Designing a minibinder against an SCP2 domain-containing protein

The target is an SCP2 domain-containing protein from an Acidimicrobiaceae bacterium.

Target sequence: MHSYRWYPPFLAGPGYRGWVSIYPFLSPSWIEQARAIHDEYKDRVDQPAESLRMNVTVTGAPFTDDLVLGHIDTTNGSVVPDDGHIDGPDVSVTLPYGLARQLLVEPLPENVMIAFMTGEIEVQGDITLMMSLQDLEASPEQQALAEEVVARLMAITE

Starting binder: MKKTPREYLKILLDIADDVLEEFLGKNPEKISPEELVEYLLENDPEFGEYFDYLVEYMEKRGLDPEEMRKLLKEFLEAFLERKLRKAQ

The predicted pose of the binder on its target:
Amino acid sequence: MHSYRWYPPFLAGPGYRGWVSIYPFLSPSWIEQARAIHDEYKDRVDQPAESLRMNVTVTGAPFTDDLVLGHIDTTNGSVVPDDGHIDGPDVSVTLPYGLARQLLVEPLPENVMIAFMTGEIEVQGDITLMMSLQDLEASPEQQALAEEVVARLMAITE
Amino acid sequence: MKKTPREYLKILLDIADDVLEEFLGKNPEKISPEELVEYLLENDPEFGEYFDYLVEYMEKRGLDPEEMRKLLKEFLEAFLERKLRKAQ
């Protein structure tokens, strides 16, 4: 095991962003880091009221000529994307890379609904279940945790 | 000038939010989001027109209009439920 001694970023002034690697959104390295970030919060974030198993296909990613395939499976309380498609999803969505990135930054239910209505998000399966997951009750503490997670995700996103 | 689907949805949300706030300010009794959406659909011609436009927009894309009416109603109900919880 090589030494990966962590340098504390809070001791560094502006310009130490080189300590934190950035990755193309949804690249394999990005997914790995996003999962690690969410894992730090798993015991403090509330679980969704309903479980969702959703396959995601992202088109036009700049780092590959292929489709980016992923899934979100909340049955274990996780809302973090993971690699590849799963069998028997409740819903499958297909959307362009730029839109997927916008929804990370501003995941408002209105933006998802608009994207669906205009056909920017193609949905197959239980769309009502997908939309219901955006009805989470959020205490101020849970909202602050969500904002913190988004900020950390943006800090590693190219 | 023709409005975009985003503008139509924003107007629906604004109307629903305004009416909810008016109800809470004048009659602070508990209100059902489901009943409020039905009330608006039946009694507010502007709300009904914008709602129908969005359903027809989705129908023109090949979606089932009855399913889309249900989806849009549930979306509006959820929006009002979130607003109601924050007002408490």
């Amino acid at each position: 095991m090589h030494s990966y001694r962590w340098y504390p970023p809070f001791l560094a002034g502006p310009g130490y962003r080189g300590w934190v690697s950035i990755y193309p959104f949804l690249s394999p390295s990005w997914i790995e880091q996003a999962r690690a970030i969410h894992d730090e919060y798993k015991d403090r974030v509330d679980q969704p009221a309903e479980s969702l198993r959703m396959n995601v296909t992202v088109t036009g990613a700049p780092f590959t000529d292929d489709l980016v395939l992923g899934h979100i499976d909340t049955t274990n309380g996780s809302v973090v994307p993971d690699d590849g498609h799963i069998d028997g999803p409740d819903v499958s969505v297909t959307l362009p890379y730029g839109l997927a990135r916008q929804l990370l930054v501003e995941p408002l239910p209105e933006n998802v609904m608009i994207a669906f209505m205009t056909g920017e998000i193609e949905v197959q399966g239980d769309i009502t279940l997908m939309m219901s997951l955006q009805d989470l009750e959020a205490s101020p503490e849970q909202q602050a945790l969500a904002e913190e997670v988004v900020a950390r995700l943006m800090a590693i996103t190219e | 000038m023709k409005k975009t689907p985003r503008e139509y949805l924003k107007i629906l949300l604004d109307i629903a939010d305004d009416v909810l706030e008016e109800f809470l300010g004048k009659n602070p009794e508990k209100i059902s989001p489901e009943e409020l959406v039905e009330y608006l659909l039946e009694n507010d011609p502007e709300f009904g027109e914008y709602f129908d436009y969005l359903v027809e927009y989705m129908e023109k894309r090949g979606l089932d209009p009855e399913e889309m009416r249900k989806l849009l109603k549930e979306f509006l109900e959820a929006f009002l439920e979130r607003k109601l919880r924050k007002a408490q």

All structures and effects described here come from computation, not from experiment.

The first variant changes the binder's L to Y at position 9, L to F at 54, M to A at 58 and F to L at 75. It is expected to reduce affinity sharply. Originally, L9, L54 and M58 all pack against target M117. The binder now docks differently, and none of their replacements reaches that methionine, suggesting that this nonpolar cluster helps set the pose. The starting design remains the current lead.

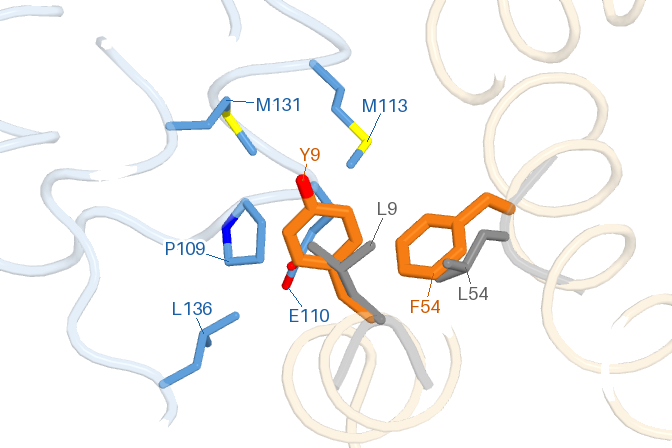
L to Y at 9 and L to F at 54 near target P109, E110 and M113, with the old binder laid onto the new pose (old side chains gray, new orange, target residues blue). Here and below, any dashes link polar atoms that lie close in one sampled model; a bond that most other predictions lack is treated as absent in the text.

Next come E to L at position 74, A to L at 78 and E to K at 81, which together are predicted to be beneficial. E74 and A78 only graze the target, whereas L74 packs against target T128 and M131, and L78 against M131 and D135. The leucines plausibly help by enclosing the hydrophobic methionine. K81 brings a positive charge near target D135, whose salt bridge passes from binder R82 to R85. This variant becomes the current lead.

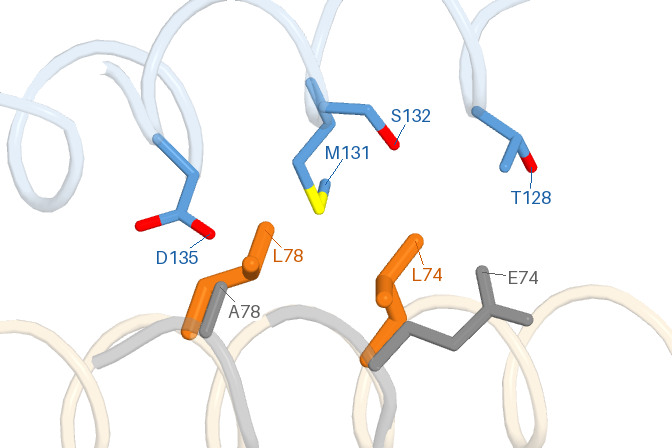
A to L at 78 and E to L at 74, with target T128, M131, S132 and D135.

Changing R to H at position 61, F to K at 75 and R to V at 85 is computed to be highly unfavorable. No reliable pose emerges, so only the old contacts offer clues. R61 hydrogen bonds to the target backbone at F116 and M117, R85 pairs with target D135, and lysine at 75 would put a charge beside target M113 and M131.

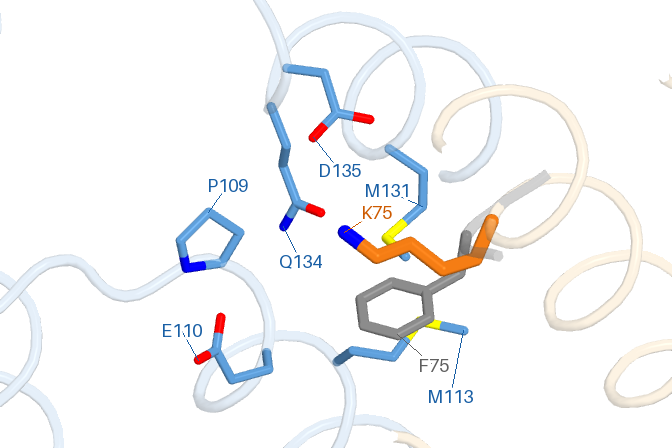
F to K at 75, with target P109, E110, M113, M131, Q134 and D135.

The next variant has L to F at position 9, S to D at 32, L to K at 71 and L to E at 74. A large loss of affinity is expected, and the binder cannot be placed with confidence. L71 and L74 both cover target M131, where charges would be costly to bury. Phenylalanine may also crowd the space L9 fills against target M113, I114 and M117.

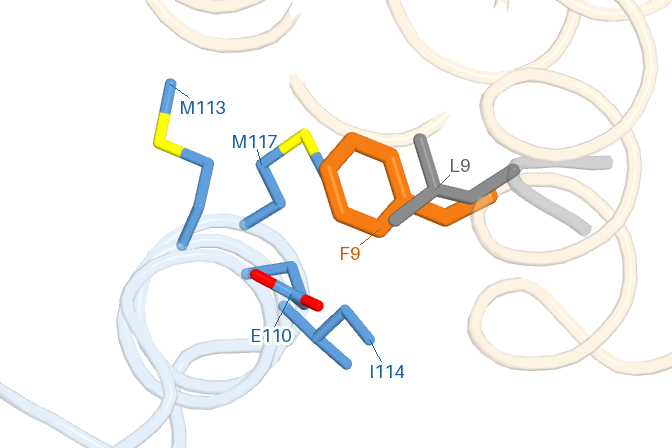
L to F at 9, with target E110, M113, I114 and M117.

L to V at position 54, F to I at 75 and K to L at 81 are predicted to be strongly deleterious. V54 and I75 keep their predecessors' partners, and L81 reaches target L136. Binder R6 loses its hydrogen bond to target N111, and P5 and R61 leave target T118, but these changes do not clearly explain so large a drop.

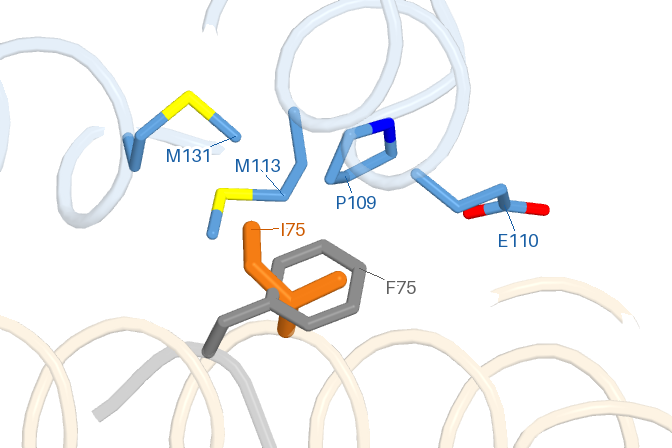
F to I at 75, with target P109, E110, M113 and M131.

Another variant combines L to K at position 9, R to Y at 61, L to V at 74 and F to W at 79. The computed effect is very unfavorable, with no dependable pose. Lysine would bring charge into the nonpolar site held by L9, and tyrosine may not reproduce the backbone hydrogen bonds of R61, though neither explanation is tested alone.

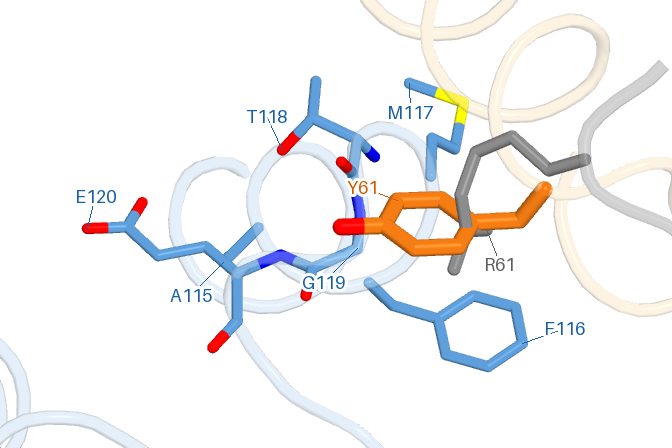
R to Y at 61 beside target residues A115 to E120, with the variant laid onto the current lead's pose.

With R to F at position 6, R to Y at 61 and L to V at 71, affinity is expected to fall steeply. F6 and Y61 retain some packing but lack the arginines' hydrogen bonds. V71 still touches target I127 and M131 but loses M113 and F116, apparently too short to span the patch as leucine does.

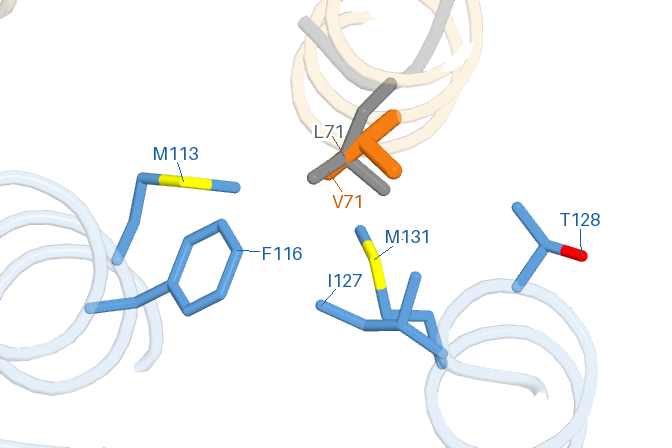
L to V at 71, with target M113, F116, I127, T128 and M131.

P to A at position 5, M to L at 58 and K to A at 81 are predicted to be severely deleterious, leaving the pose uncertain. In the current lead, P5 rests on target T118 and M58 on target M117, while K81 only brushes the target. Branched leucine may fit less well than flexible methionine, but the contacts do not settle the cause.

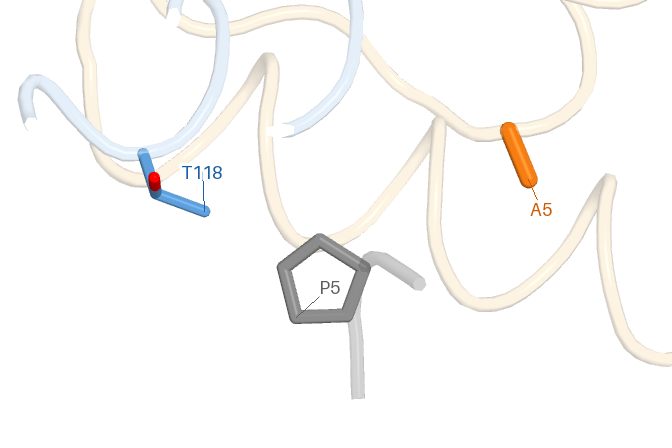
P to A at 5 near target T118, with the variant laid onto the current lead's pose.

The following variant carries R to K at position 6, M to Y at 68, L to Y at 71 and L to Y at 74. It is computed to be unfavorable. K6 gains a salt bridge to target E120, and Y68 a hydrogen bond to the backbone of target M117. However, the pose shifts and binder L9 loses target M113 and M117. The bulky rings may create contacts at the cost of the existing fit.

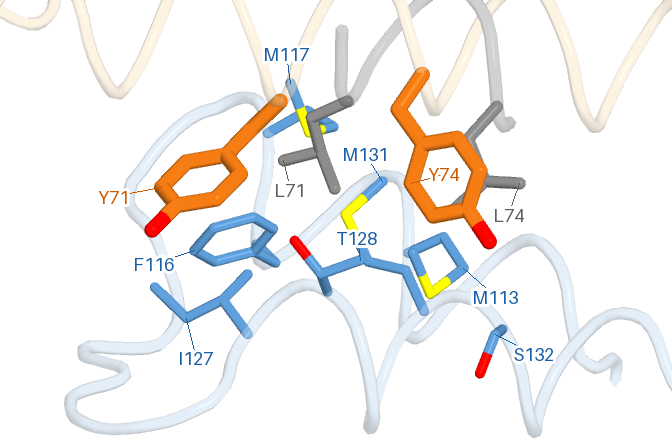
L to Y at 71 and 74, with target M113, F116, M117, I127, T128, M131 and S132.

M to L at position 68, L to A at 74, R to N at 82 and R to Y at 85 are expected to reduce affinity greatly. L68 still meets target F116, but A74 and Y85 make no lasting contact, and N82 gives up target P109. Losing both the packing at 74 and the salt bridge to target D135 probably contributes.

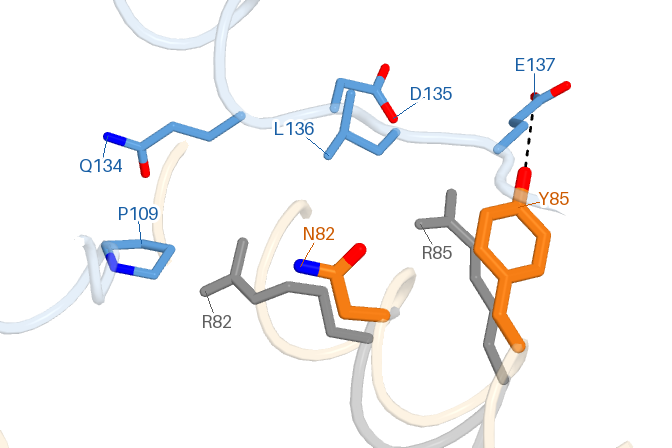
R to Y at 85 and R to N at 82, with target P109, Q134, D135, L136 and E137.

The prediction for L to M at position 71, F to V at 75, F to Y at 79 and R to K at 82 is deleterious. Y79 packs against target E110, and K82 stays on target P109. Both M71 and V75 lose target M131, and uncovering it from two positions at once may be the cost.

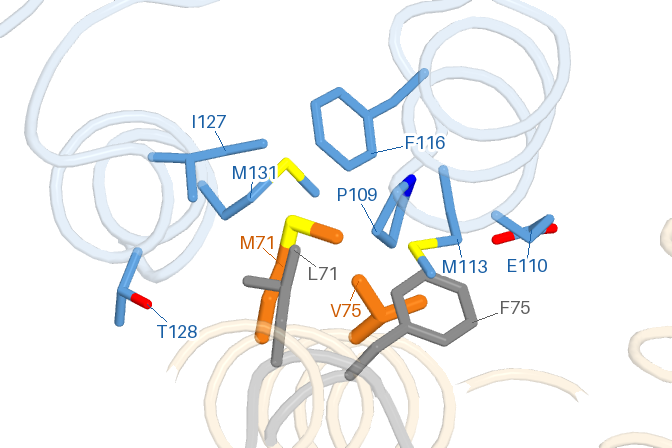
L to M at 71 and F to V at 75, with target P109, E110, M113, F116, I127, T128 and M131.

Changing L to I at position 54, M to R at 68 and R to Q at 82 is computed to be markedly unfavorable. The binder adopts another pose, with I54 still on target M117 but Q82 moved to target E110 and I114. R68 abandons target F116, suggesting that a charged side chain is a poor substitute for methionine here.

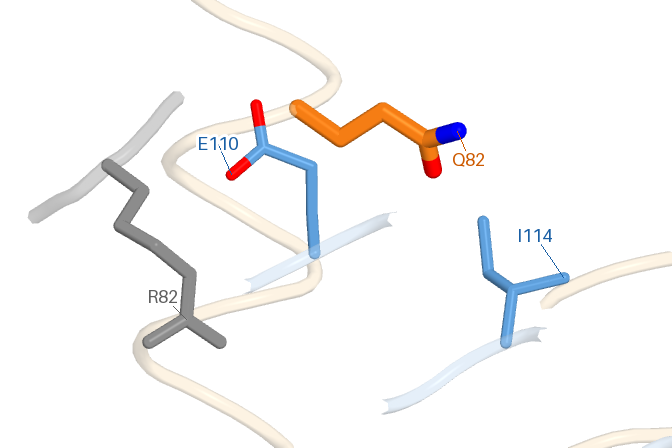
R to Q at 82 near target E110 and I114, with the old binder laid onto the new pose.

K to E at position 2, L to H at 63, E to Q at 67 and F to V at 75 are expected to enhance affinity. E2 and Q67 make little or no contact, and H63 keeps target F116. V75 loses target P109 but holds E110, M113 and, this time alongside L71, M131. Binder M58 adds target M113 and F116, perhaps reflecting closer seating, although R6 loses its hydrogen bond. Valine at 75 also appeared in a losing variant, so it cannot take the credit alone. All four mutations enter the current lead.

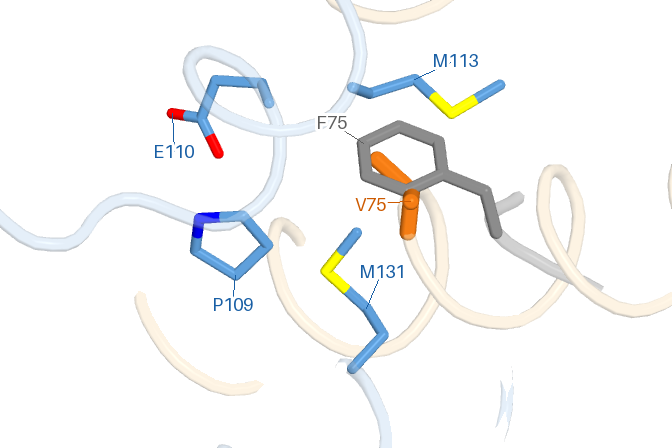
F to V at 75, with target P109, E110, M113 and M131.

L to F at position 54, L to A at 71 and L to S at 74 are predicted to be highly deleterious. F54 adds target M113, but binder M58 loses it and L9 loses target M117. A71 and S74 merely skim the surface, probably leaving the patch around target M131 poorly covered.

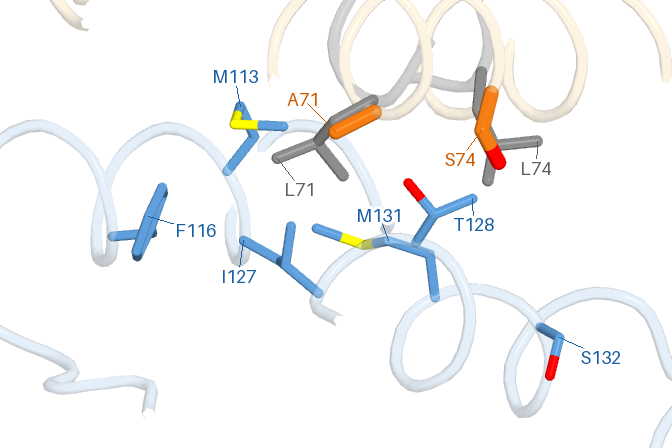
L to A at 71 and L to S at 74, with target M113, F116, I127, T128, M131 and S132.

P to L at position 5, I to V at 31 and K to R at 73 are predicted to be neutral. V31 and R73, like their predecessors, have no stable target contact. L5 keeps target M117 and adds T118, while binder Y57 loses its packing on M117, possibly an even exchange. The current lead stays.

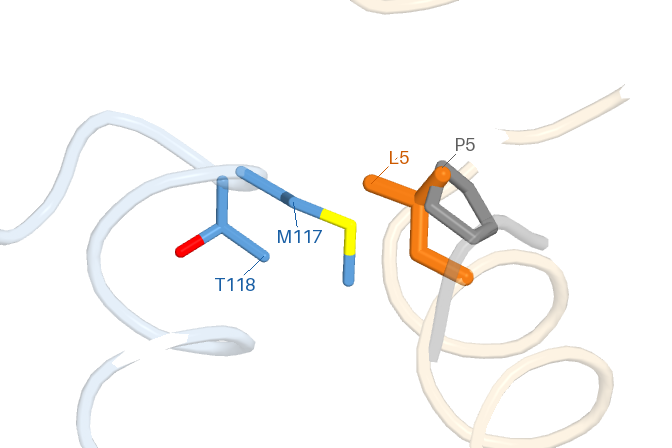
P to L at 5, with target M117 and T118.

The best design overall, expected to enhance affinity over the start, carries E2, H63, Q67, L74, V75, L78 and K81, and its interface is confidently predicted.

Final binder: MEKTPREYLKILLDIADDVLEEFLGKNPEKISPEELVEYLLENDPEFGEYFDYLVEYMEKRGHDPEQMRKLLKLVLELFLKRKLRKAQ

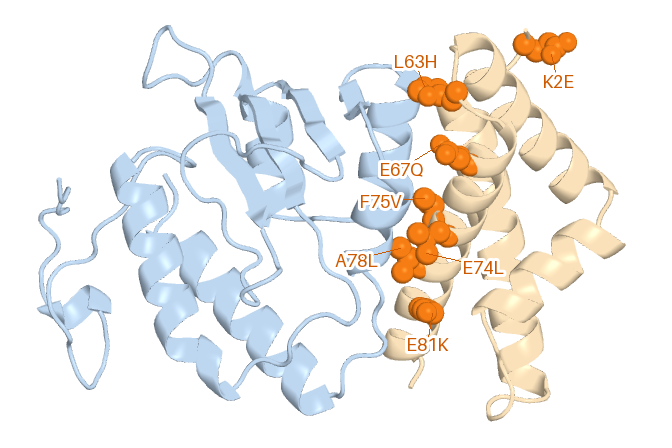
The final complex, with the target pale blue, the binder pale orange and side chains that differ from the start as orange spheres.

The predictions favor medium-sized nonpolar side chains over target M113, I114, F116, M117, I127 and M131. Binder L9, L54 and M58 gather around M117, M68 meets F116, and L71, L74 and V75 cover M131, with L78 extending the packing toward D135. Position 75 accepts phenylalanine or valine, depending on the accompanying mutations.

At the rim, the predictions favor hydrogen bond donors and positive charges. Binder Y57 and R61 bond to the backbone of target M117, K81 pairs with target D135 and E137, R82 with target E110, and R85 hydrogen bonds to target Q143. They disfavor charges in the nonpolar center, aromatic rings at 9, 54, 71 or 74, smaller residues at 71 or 74, and replacing R61. Because every variant combines mutations, these preferences are inferred from patterns rather than isolated effects.